# Fitting a nanobody to a strand edge on a TPM domain

A binding site that mixes exposed backbone, greasy side chains and charged groups poses several chemical problems at once. The backbone needs precisely placed hydrogen-bond partners, the nonpolar surface needs a matching shape, and the charges are costly to pull out of water. The target here, a TPM domain-containing protein from a Vulcanimicrobiota bacterium, presented all three along a strand and its neighboring helices.

Target sequence: MTRHERARISRALEQAESGTTGRIAVRIVPDRRVDAMERARREFLKVGLHRHDRSNGALILVAPNARQFAVIGDRALHERVGDAFWKDVVRESQPYFARGDVVDGVVFALGRIGDALHGHFAEPDARPAE

Starting nanobody (VHH): QVKLEESGGGSVQAGGSLRLSCAASGHTVSKYDTGWFRQVPGKEREGVARIESSDGSRWYADSVRDRFTISQDNAKNTVYLQMNSLKLEDTAIYYCTLLIDTSGYYYGGVNVWGQGTQVTVSS

The predicted pose of the binder on its target:
């Protein structure tokens, strides 16, 4: 992944998390054979998102060479967004990944998760005065 | 590991028909949401059709409604897209997809897709 591509993802990640209590991890793996669900769960644990005290962590894992990706989140995030959100994010992200636009797909998914974090997990002092 | 393989693409004259197939291995197609989407050159990608695993309901994009039919054969673990009355604008690469619900520790979904199959409609 080029420096420019890493910078695009880093900016989108910062925008998604900034002003919220949530945390998002992104993993792009080169594996040609993988179980994306199992890999995403292991990566979630490996990066420590399971120890996030608000249970609002999320992870995006992309395995472009295996033609798979996963979007997963912890319980508190799920309780606020529901099953339809995850299906929508996955369906809306899929065309990017299917045509090889990995960076665009990750940026899109980060935006969707970021919207959920801003809507449900904004930092108490980050909101504008009423 | 879940693997999807599309087939049935090719060239056909406008007004004709094609049947796309998507053979799945590693998972049962009836257990998860299945679908098709397409990438038209110079246009945004478009979802085409899907089957909801929960109740078997089907969704179609407005552009293909009444012309395309999605179905599945559980014995063959295969999803089909019957495309009738094909138009020039149906020319695209068609991808089969599978959405696997997560369970257990975390929530979300996994999407798997195939390599794609080219459909070309000519006048």
């Amino acid at each position: 992944m080029t420096r420019h591509e890493r910078a695009r993802i880093s900016r989108a990640l910062e925008q998604a998390e900034s002003g919220t209590t949530g945390r998002i991890a992104v993993r792009i793996v080169p594996d040609r054979r993988v179980d994306a669900m199992e890999r995403a769960r292991r990566e979630f644990l490996k990066v420590g998102l399971h120890r996030h005290d608000r249970s609002n962590g999320a992870l995006i894992l992309v395995a472009p060479n295996a033609r798979q990706f996963a979007v997963i989140g912890d319980r508190a995030l799920h309780e606020r967004v529901g099953d339809a959100f995850w299906k929508d994010v996955v369906r809306e992200s899929q065309p990017y990944f299917a045509r090889g636009d990995v960076v665009d797909g990750v940026v899109f998914a980060l935006g969707r998760i970021g919207d959920a974090l801003h809507g449900h997990f904004a930092e108490p002092d980050a909101r504008p005065a009423e | 590991q879940v693997k999807l393989e599309e087939s049935g693409g090719g060239s056909v004259q406008a007004g004709g028909s094609l049947r796309l197939s998507c053979a799945a291995s590693g998972h049962t197609v009836s257990k998860y949401d299945t679908g098709w989407f397409r990438q038209v050159p110079g246009k945004e990608r478009e979802g085409v059709a899907r089957i909801e695993s929960s109740d078997g309901s089907r969704w179609y994009a407005d552009s293909v409604r009444d012309r395309f039919t999605i179905s599945q054969d559980n014995a063959k673990n295969t999803v089909y897209l019957q495309m009738n009355s094909l138009k020039l604008e149906d020319t695209a690469i068609y991808y089969c997809t599978l959405l696997i619900d997560t369970s257990g520790y975390y929530y979300g979904g996994v999407n798997v897709w195939g390599q794609g199959t080219q459909v070309t409609v000519s006048s």

All structures and binding effects described here were predicted by a model, so experiments might tell a different story. Residues are numbered sequentially along each chain, without an antibody numbering scheme.

In the starting complex, the nanobody's CDR3 and the framework just after it ran alongside the target strand from R67 to G73. Residues from CDR1 and CDR2 faced a target helix bearing K87 and R91. Each step below mutated the baseline, meaning the best design up to that point, and was compared with it.

## Step 1: T102P

T102P, in CDR3, made no appreciable difference to predicted binding. Threonine had rested against the target's M37, and proline did the same. Proline has no hydroxyl and restricts the backbone, so this contact apparently needed little more than a small nonpolar surface. The baseline kept its threonine.

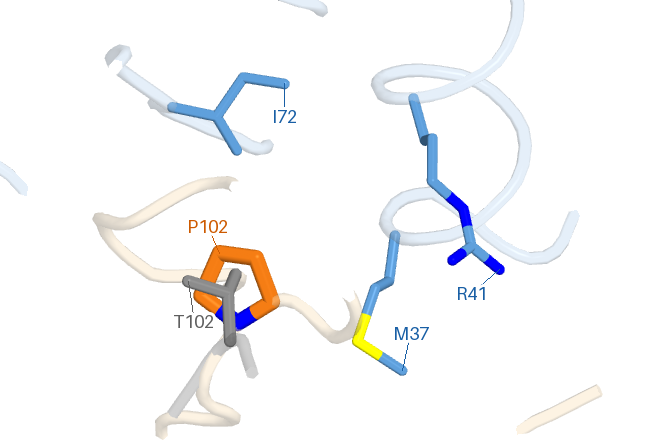
T102P beside target M37, R41 and I72, with the old side chain in gray, the new one in orange and target residues in blue. Throughout, dashed lines are the polar contacts of just the one model drawn; some don't hold up in repeat predictions, and the text doesn't count them.

## Step 2: S103N

The calculation was indifferent to S103N, one position further along CDR3. Serine had only grazed the target's R41, and the longer asparagine found no lasting partner. Exchanging two polar residues at the fringe of the interface seemed to put little at stake, and the mutation was not kept.

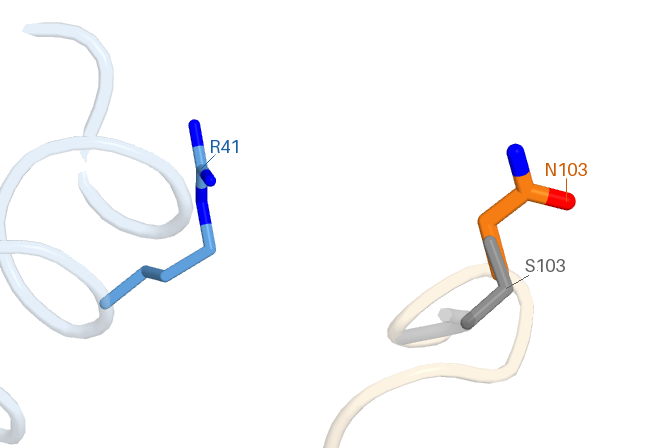
S103N shown with target R41.

## Step 3: Y105P

Y105P, also in CDR3, was predicted to improve binding and became the new baseline. Tyrosine had brushed the target's D74, while proline lightly touched D74 and R75. Elsewhere, binder Y107 lost its packing against target W86, as did binder V110 against target A36.

These contacts did not explain the gain. One possibility is that proline's ring held the loop nearer its bound shape, reducing the cost of ordering it.

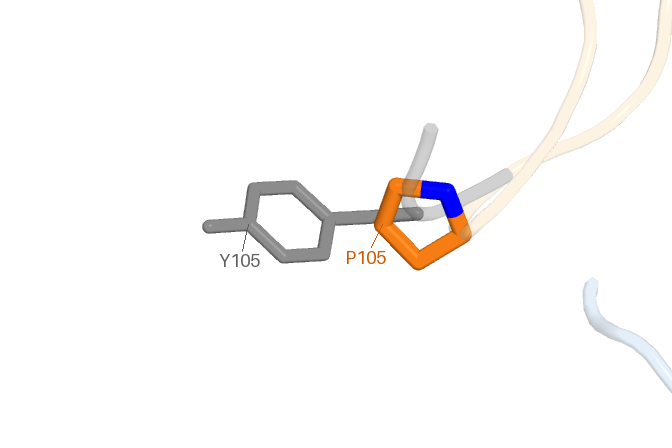
Close-up of Y105P, with no target residue near enough to be drawn.

## Step 4: T97L/G104E

The CDR3 pair T97L/G104E underperformed the baseline in silico and was dropped. T97 had sat against the target's Q94, which leucine hardly reached. G104 had skimmed target R41, but glutamate made no stable contact despite its complementary charge.

Binder S103 also lost a backbone hydrogen bond to R41, binder N111 stopped packing against target F69, and binder K3 came near the similarly charged target R33. Either mutation could have caused these shifts.

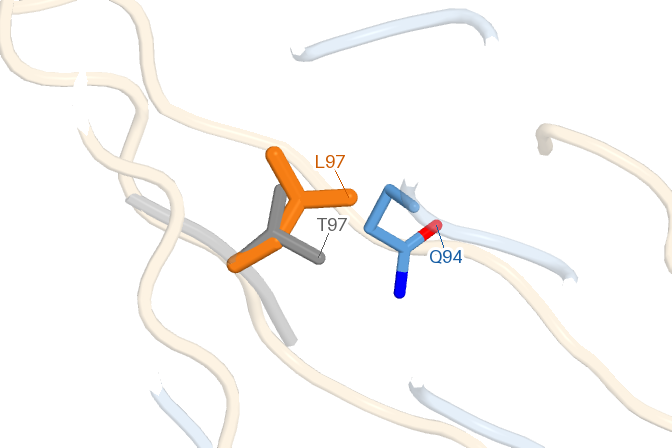
T97L shown with target Q94.

## Step 5: V110G

V110G left the expected affinity about where it was. This CDR3 valine had lain against the target's M37 and A70, whereas glycine made only glancing contact with those two, F69 and V90. Binder V2 gained a backbone hydrogen bond to target Q68, while binder S103 lost its bond to target R41. The valine side chain appeared to contribute little, or the rearrangement made up for it. V110 stayed.

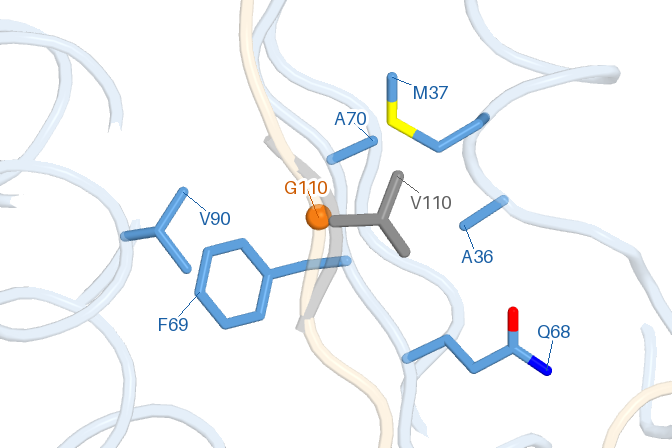
V110G among target A36, M37, Q68, F69, A70 and V90.

## Step 6: Y106D

Y106D, in CDR3, was predicted to weaken binding and was not carried forward. The tyrosine had spread across target R41, F44, L45, I72 and D74. Aspartate kept only R41, with which it formed a salt bridge. Binder T97 also lost its packing against target Q94, and binder S103 its hydrogen bond to R41.

A new salt bridge does not guarantee a net gain. Here it probably failed to repay the cost of placing a carboxylate beside a hydrophobic patch and the acidic D74.

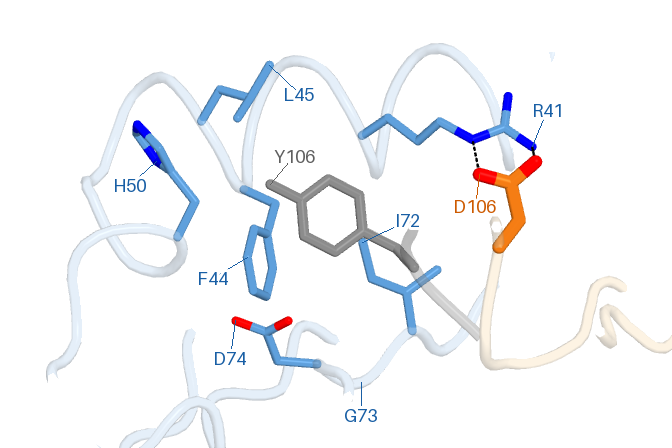
Y106D with target R41, F44, L45, H50, I72, G73 and D74.

## Step 7: T97Y/L99K

The calculation strongly disfavored T97Y/L99K, and the baseline stood. These CDR3 residues had both leaned on the target helix, T97 against Q94 and L99 against K87 and V90. The mutant could not be placed reliably on the target, so its contacts were unknown.

Lysine would have brought a positive charge toward target K87 and R91, and tyrosine may have been too bulky for the space beside Q94. Both explanations are plausible, and the paired change could not separate them.

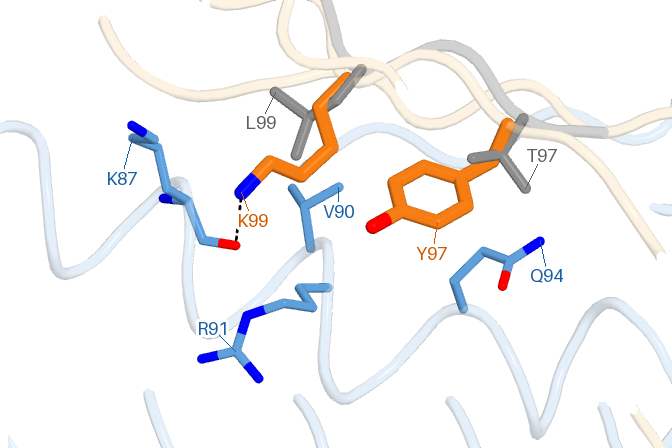
T97Y/L99K with target K87, V90, R91 and Q94.

## Step 8: R50Y

R50Y, in CDR2, was expected to reduce affinity sharply and was discarded. R50 had lain against the target's R91 even though both were positively charged. Tyrosine preserved that packing, removed the repulsion and added a hydrogen bond to R91. Meanwhile, target Q94 lost its packing with binder T97 and gained contact with binder W113. On paper this looked like a good exchange, and the contacts offered no clear reason for the large loss.

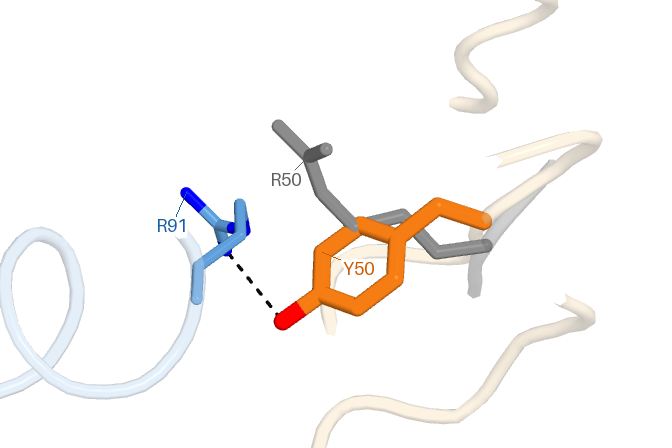
R50Y shown with target R91.

## Step 9: R50V

R50V, at the same CDR2 position, underperformed by a wide margin in silico. The short valine made no persistent contact with the target, giving up the packing against R91.

That loss alone could not account for both substitutions, since tyrosine had retained the contact. Arginine may have helped organize the binder's acidic D33 and E52, which had formed salt bridges with target K87 and R91 in the starting complex. R50 remained in place.

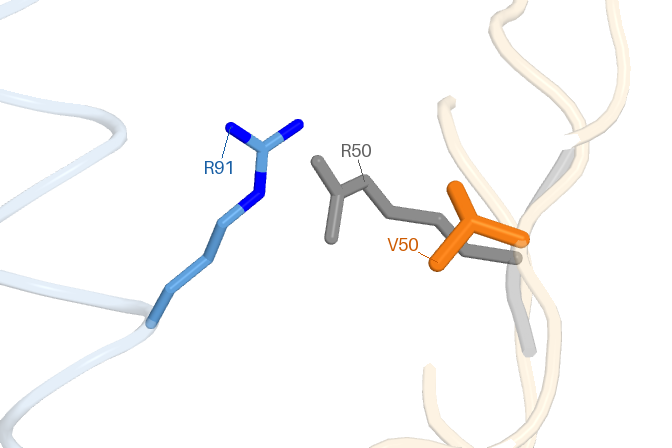
R50V shown with target R91.

## Step 10: N111P

N111P, late in CDR3, was predicted to impair binding severely and was rejected. Asparagine had made a backbone-to-backbone hydrogen bond with the target's F69 while touching F69, V90 and Q94. Proline retained the packing but lost the bond. Binder Q1, Y106 and V112 also came away from target R33, R41 and Q68, respectively.

Proline has no backbone NH to donate and fits poorly within a paired strand. Disruption of that pairing was the likeliest cause.

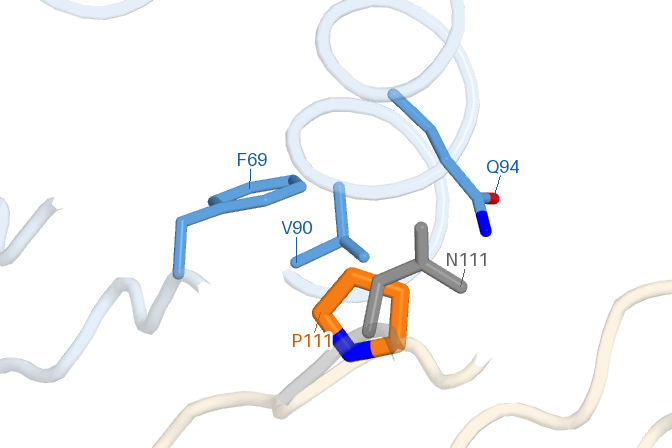
N111P with target F69, V90 and Q94.

## Step 11: G108I

G108I outperformed the baseline in silico and was carried forward alongside Y105P. This CDR3 glycine had made only faint contact with target V71, I72 and W86. Isoleucine settled against M37, R41 and I72, probably burying nonpolar surface that glycine could not cover. Its branched side chain also suits an extended backbone.

The surrounding loop adjusted too. Binder Y107 regained its packing against target W86, and binder S103 traded its hydrogen bond to target R41 for bonds to H78 and D83. Binder T102 and Y106 eased away from M37 and R41, respectively.

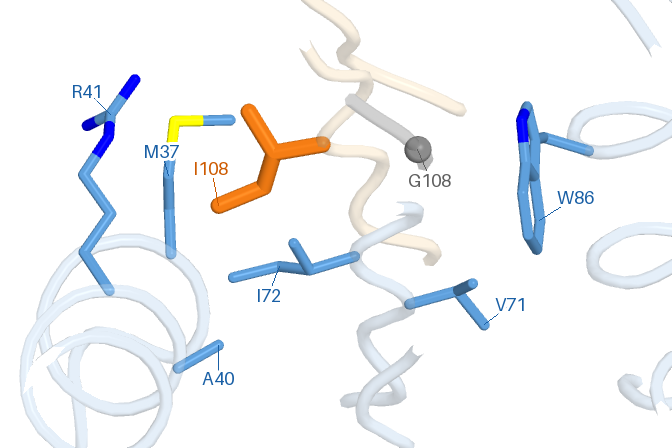
G108I among target M37, A40, R41, V71, I72 and W86.

## Step 12: Y107S

Y107S, next door in CDR3, was heavily disfavored by the calculation. Tyrosine had paired its backbone with the target's G73 and nestled against H78 and W86. With serine, no dependable bound arrangement emerged.

Serine can in principle make the same backbone bond, which suggested that the large aromatic side chain was anchoring this end of the strand. Y107 was retained.

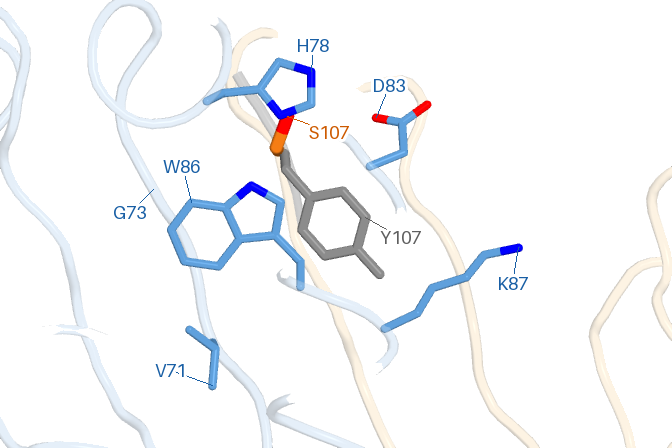
Y107S with target V71, G73, H78, D83, W86 and K87.

## Step 13: E52D

Predicted binding was essentially unchanged by E52D in CDR2. Glutamate had formed a salt bridge with the target's R91, while aspartate, one methylene shorter, merely grazed K87. That particular bridge seemed to be worth little, as is common for ion pairs that compete with water. The baseline kept E52.

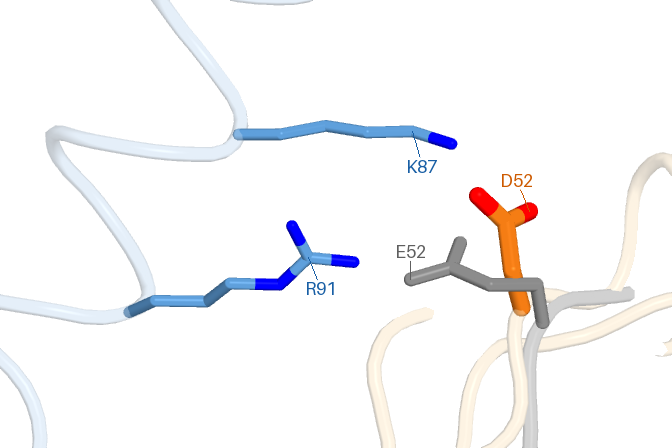
E52D shown with target K87 and R91.

## Step 14: T102I/Y106P

The CDR3 pair T102I/Y106P performed on a par with the baseline in silico and was not adopted. T102 had been just within reach of the target's R41, and isoleucine lay against M37 instead. Y106 was packing only against target D74 in this baseline, a contact that proline preserved. Binder Y107 gained contact with target D83, while binder S103 lost its hydrogen bond to target H78.

Position 106 appeared able to do without an aromatic ring, although opposing effects of the two mutations could have canceled.

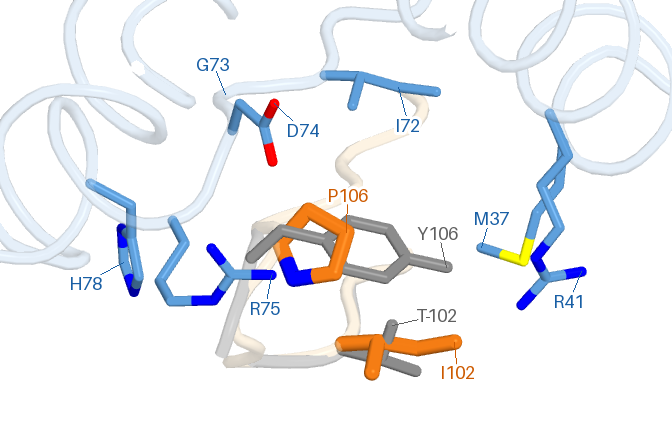
T102I/Y106P with target M37, R41, I72, G73, D74, R75 and H78.

## Step 15: G109L/N111A

G109L/N111A, both in CDR3, was predicted to strengthen binding, and the pair joined the baseline. Leucine kept glycine's backbone hydrogen bond to the target's V71 and added packing against V71, W86, K87 and V90. Alanine maintained the backbone bond to target F69 and the contact with V90, but gave up asparagine's contact with Q94.

Nearby, binder T97 gained a hydrogen bond to Q94, binder L99 reached target R91, and the binder's framework R45 bonded to the backbone of target E92. Binder S103 lost its bonds to target H78 and D83, and binder V112 its packing against target Q68. Leucine filling the space between strand and helix is an appealing explanation, but neither mutation was tested alone.

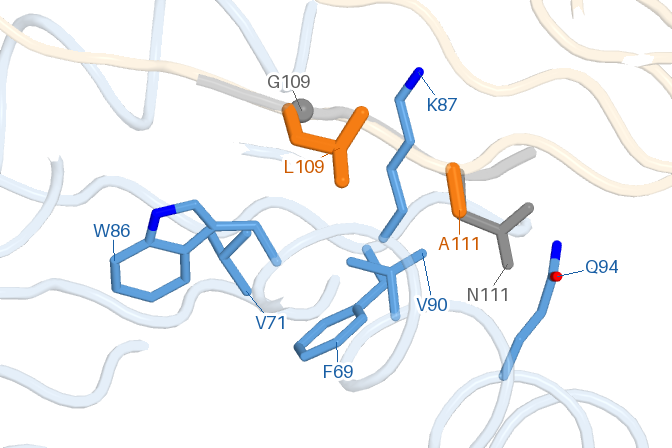
G109L/N111A with target F69, V71, W86, K87, V90 and Q94.

## Step 16: E52Y/Y106V

E52Y/Y106V, spanning CDR2 and CDR3, was neither favored nor disfavored by the calculation, so the baseline held. E52 by now only skimmed the target's R91, as did its tyrosine replacement. At position 106, valine retained contact with target F44, I72 and D74 but fell short of R41 and L45. Binder D101 gained a salt bridge with target K87, and binder R45 lost its bond to target E92. A smaller, uncharged residue again seemed acceptable at 106, at least as part of a pair.

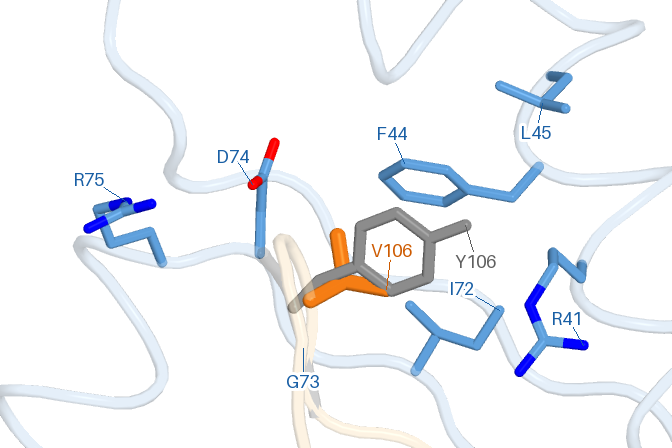
Y106V with target R41, F44, L45, I72, G73, D74 and R75.

## The resulting design

The best design was the one from step 15, carrying Y105P/G108I/G109L/N111A. It far outperformed the starting nanobody in silico, and its interface was modelled with confidence.

Final sequence: QVKLEESGGGSVQAGGSLRLSCAASGHTVSKYDTGWFRQVPGKEREGVARIESSDGSRWYADSVRDRFTISQDNAKNTVYLQMNSLKLEDTAIYYCTLLIDTSGPYYILVAVWGQGTQVTVSS

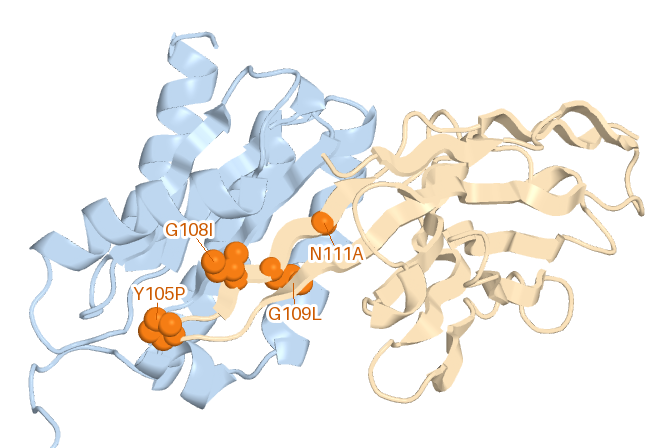
The whole final complex, with the target in pale blue, the binder in pale orange and the side chains of Y105P/G108I/G109L/N111A as orange spheres.

## What this target wants from a binder

The predictions favored a binder that paired with the target's strand and covered the nonpolar surface on both sides. Binder positions 107, 109, 111 and 113 supplied backbone hydrogen bonds to target G73, V71, F69 and R67, respectively. Aromatic residues sat at either end, with Y107 against target H78 and W86, and W113, which was never varied, against target F69 and F97.

Between them, the calculation preferred a branched hydrophobic residue at 108, facing target M37 and I72, and the combination of leucine at 109 with alanine at 111. It also favored proline at 105, outside the paired stretch, and arginine at 50 despite the neighboring target R91. Binder positions 52, 102, 103 and 110 looked more forgiving, and 106 accepted smaller nonpolar residues in paired mutations.

The predictions argued against proline at 111, a small polar residue at 107, a negative charge at 106 and replacing R50 merely to relieve a like-charge contact. They also supported keeping the compact T97 and hydrophobic L99 against the target helix, although that evidence came only from double mutations.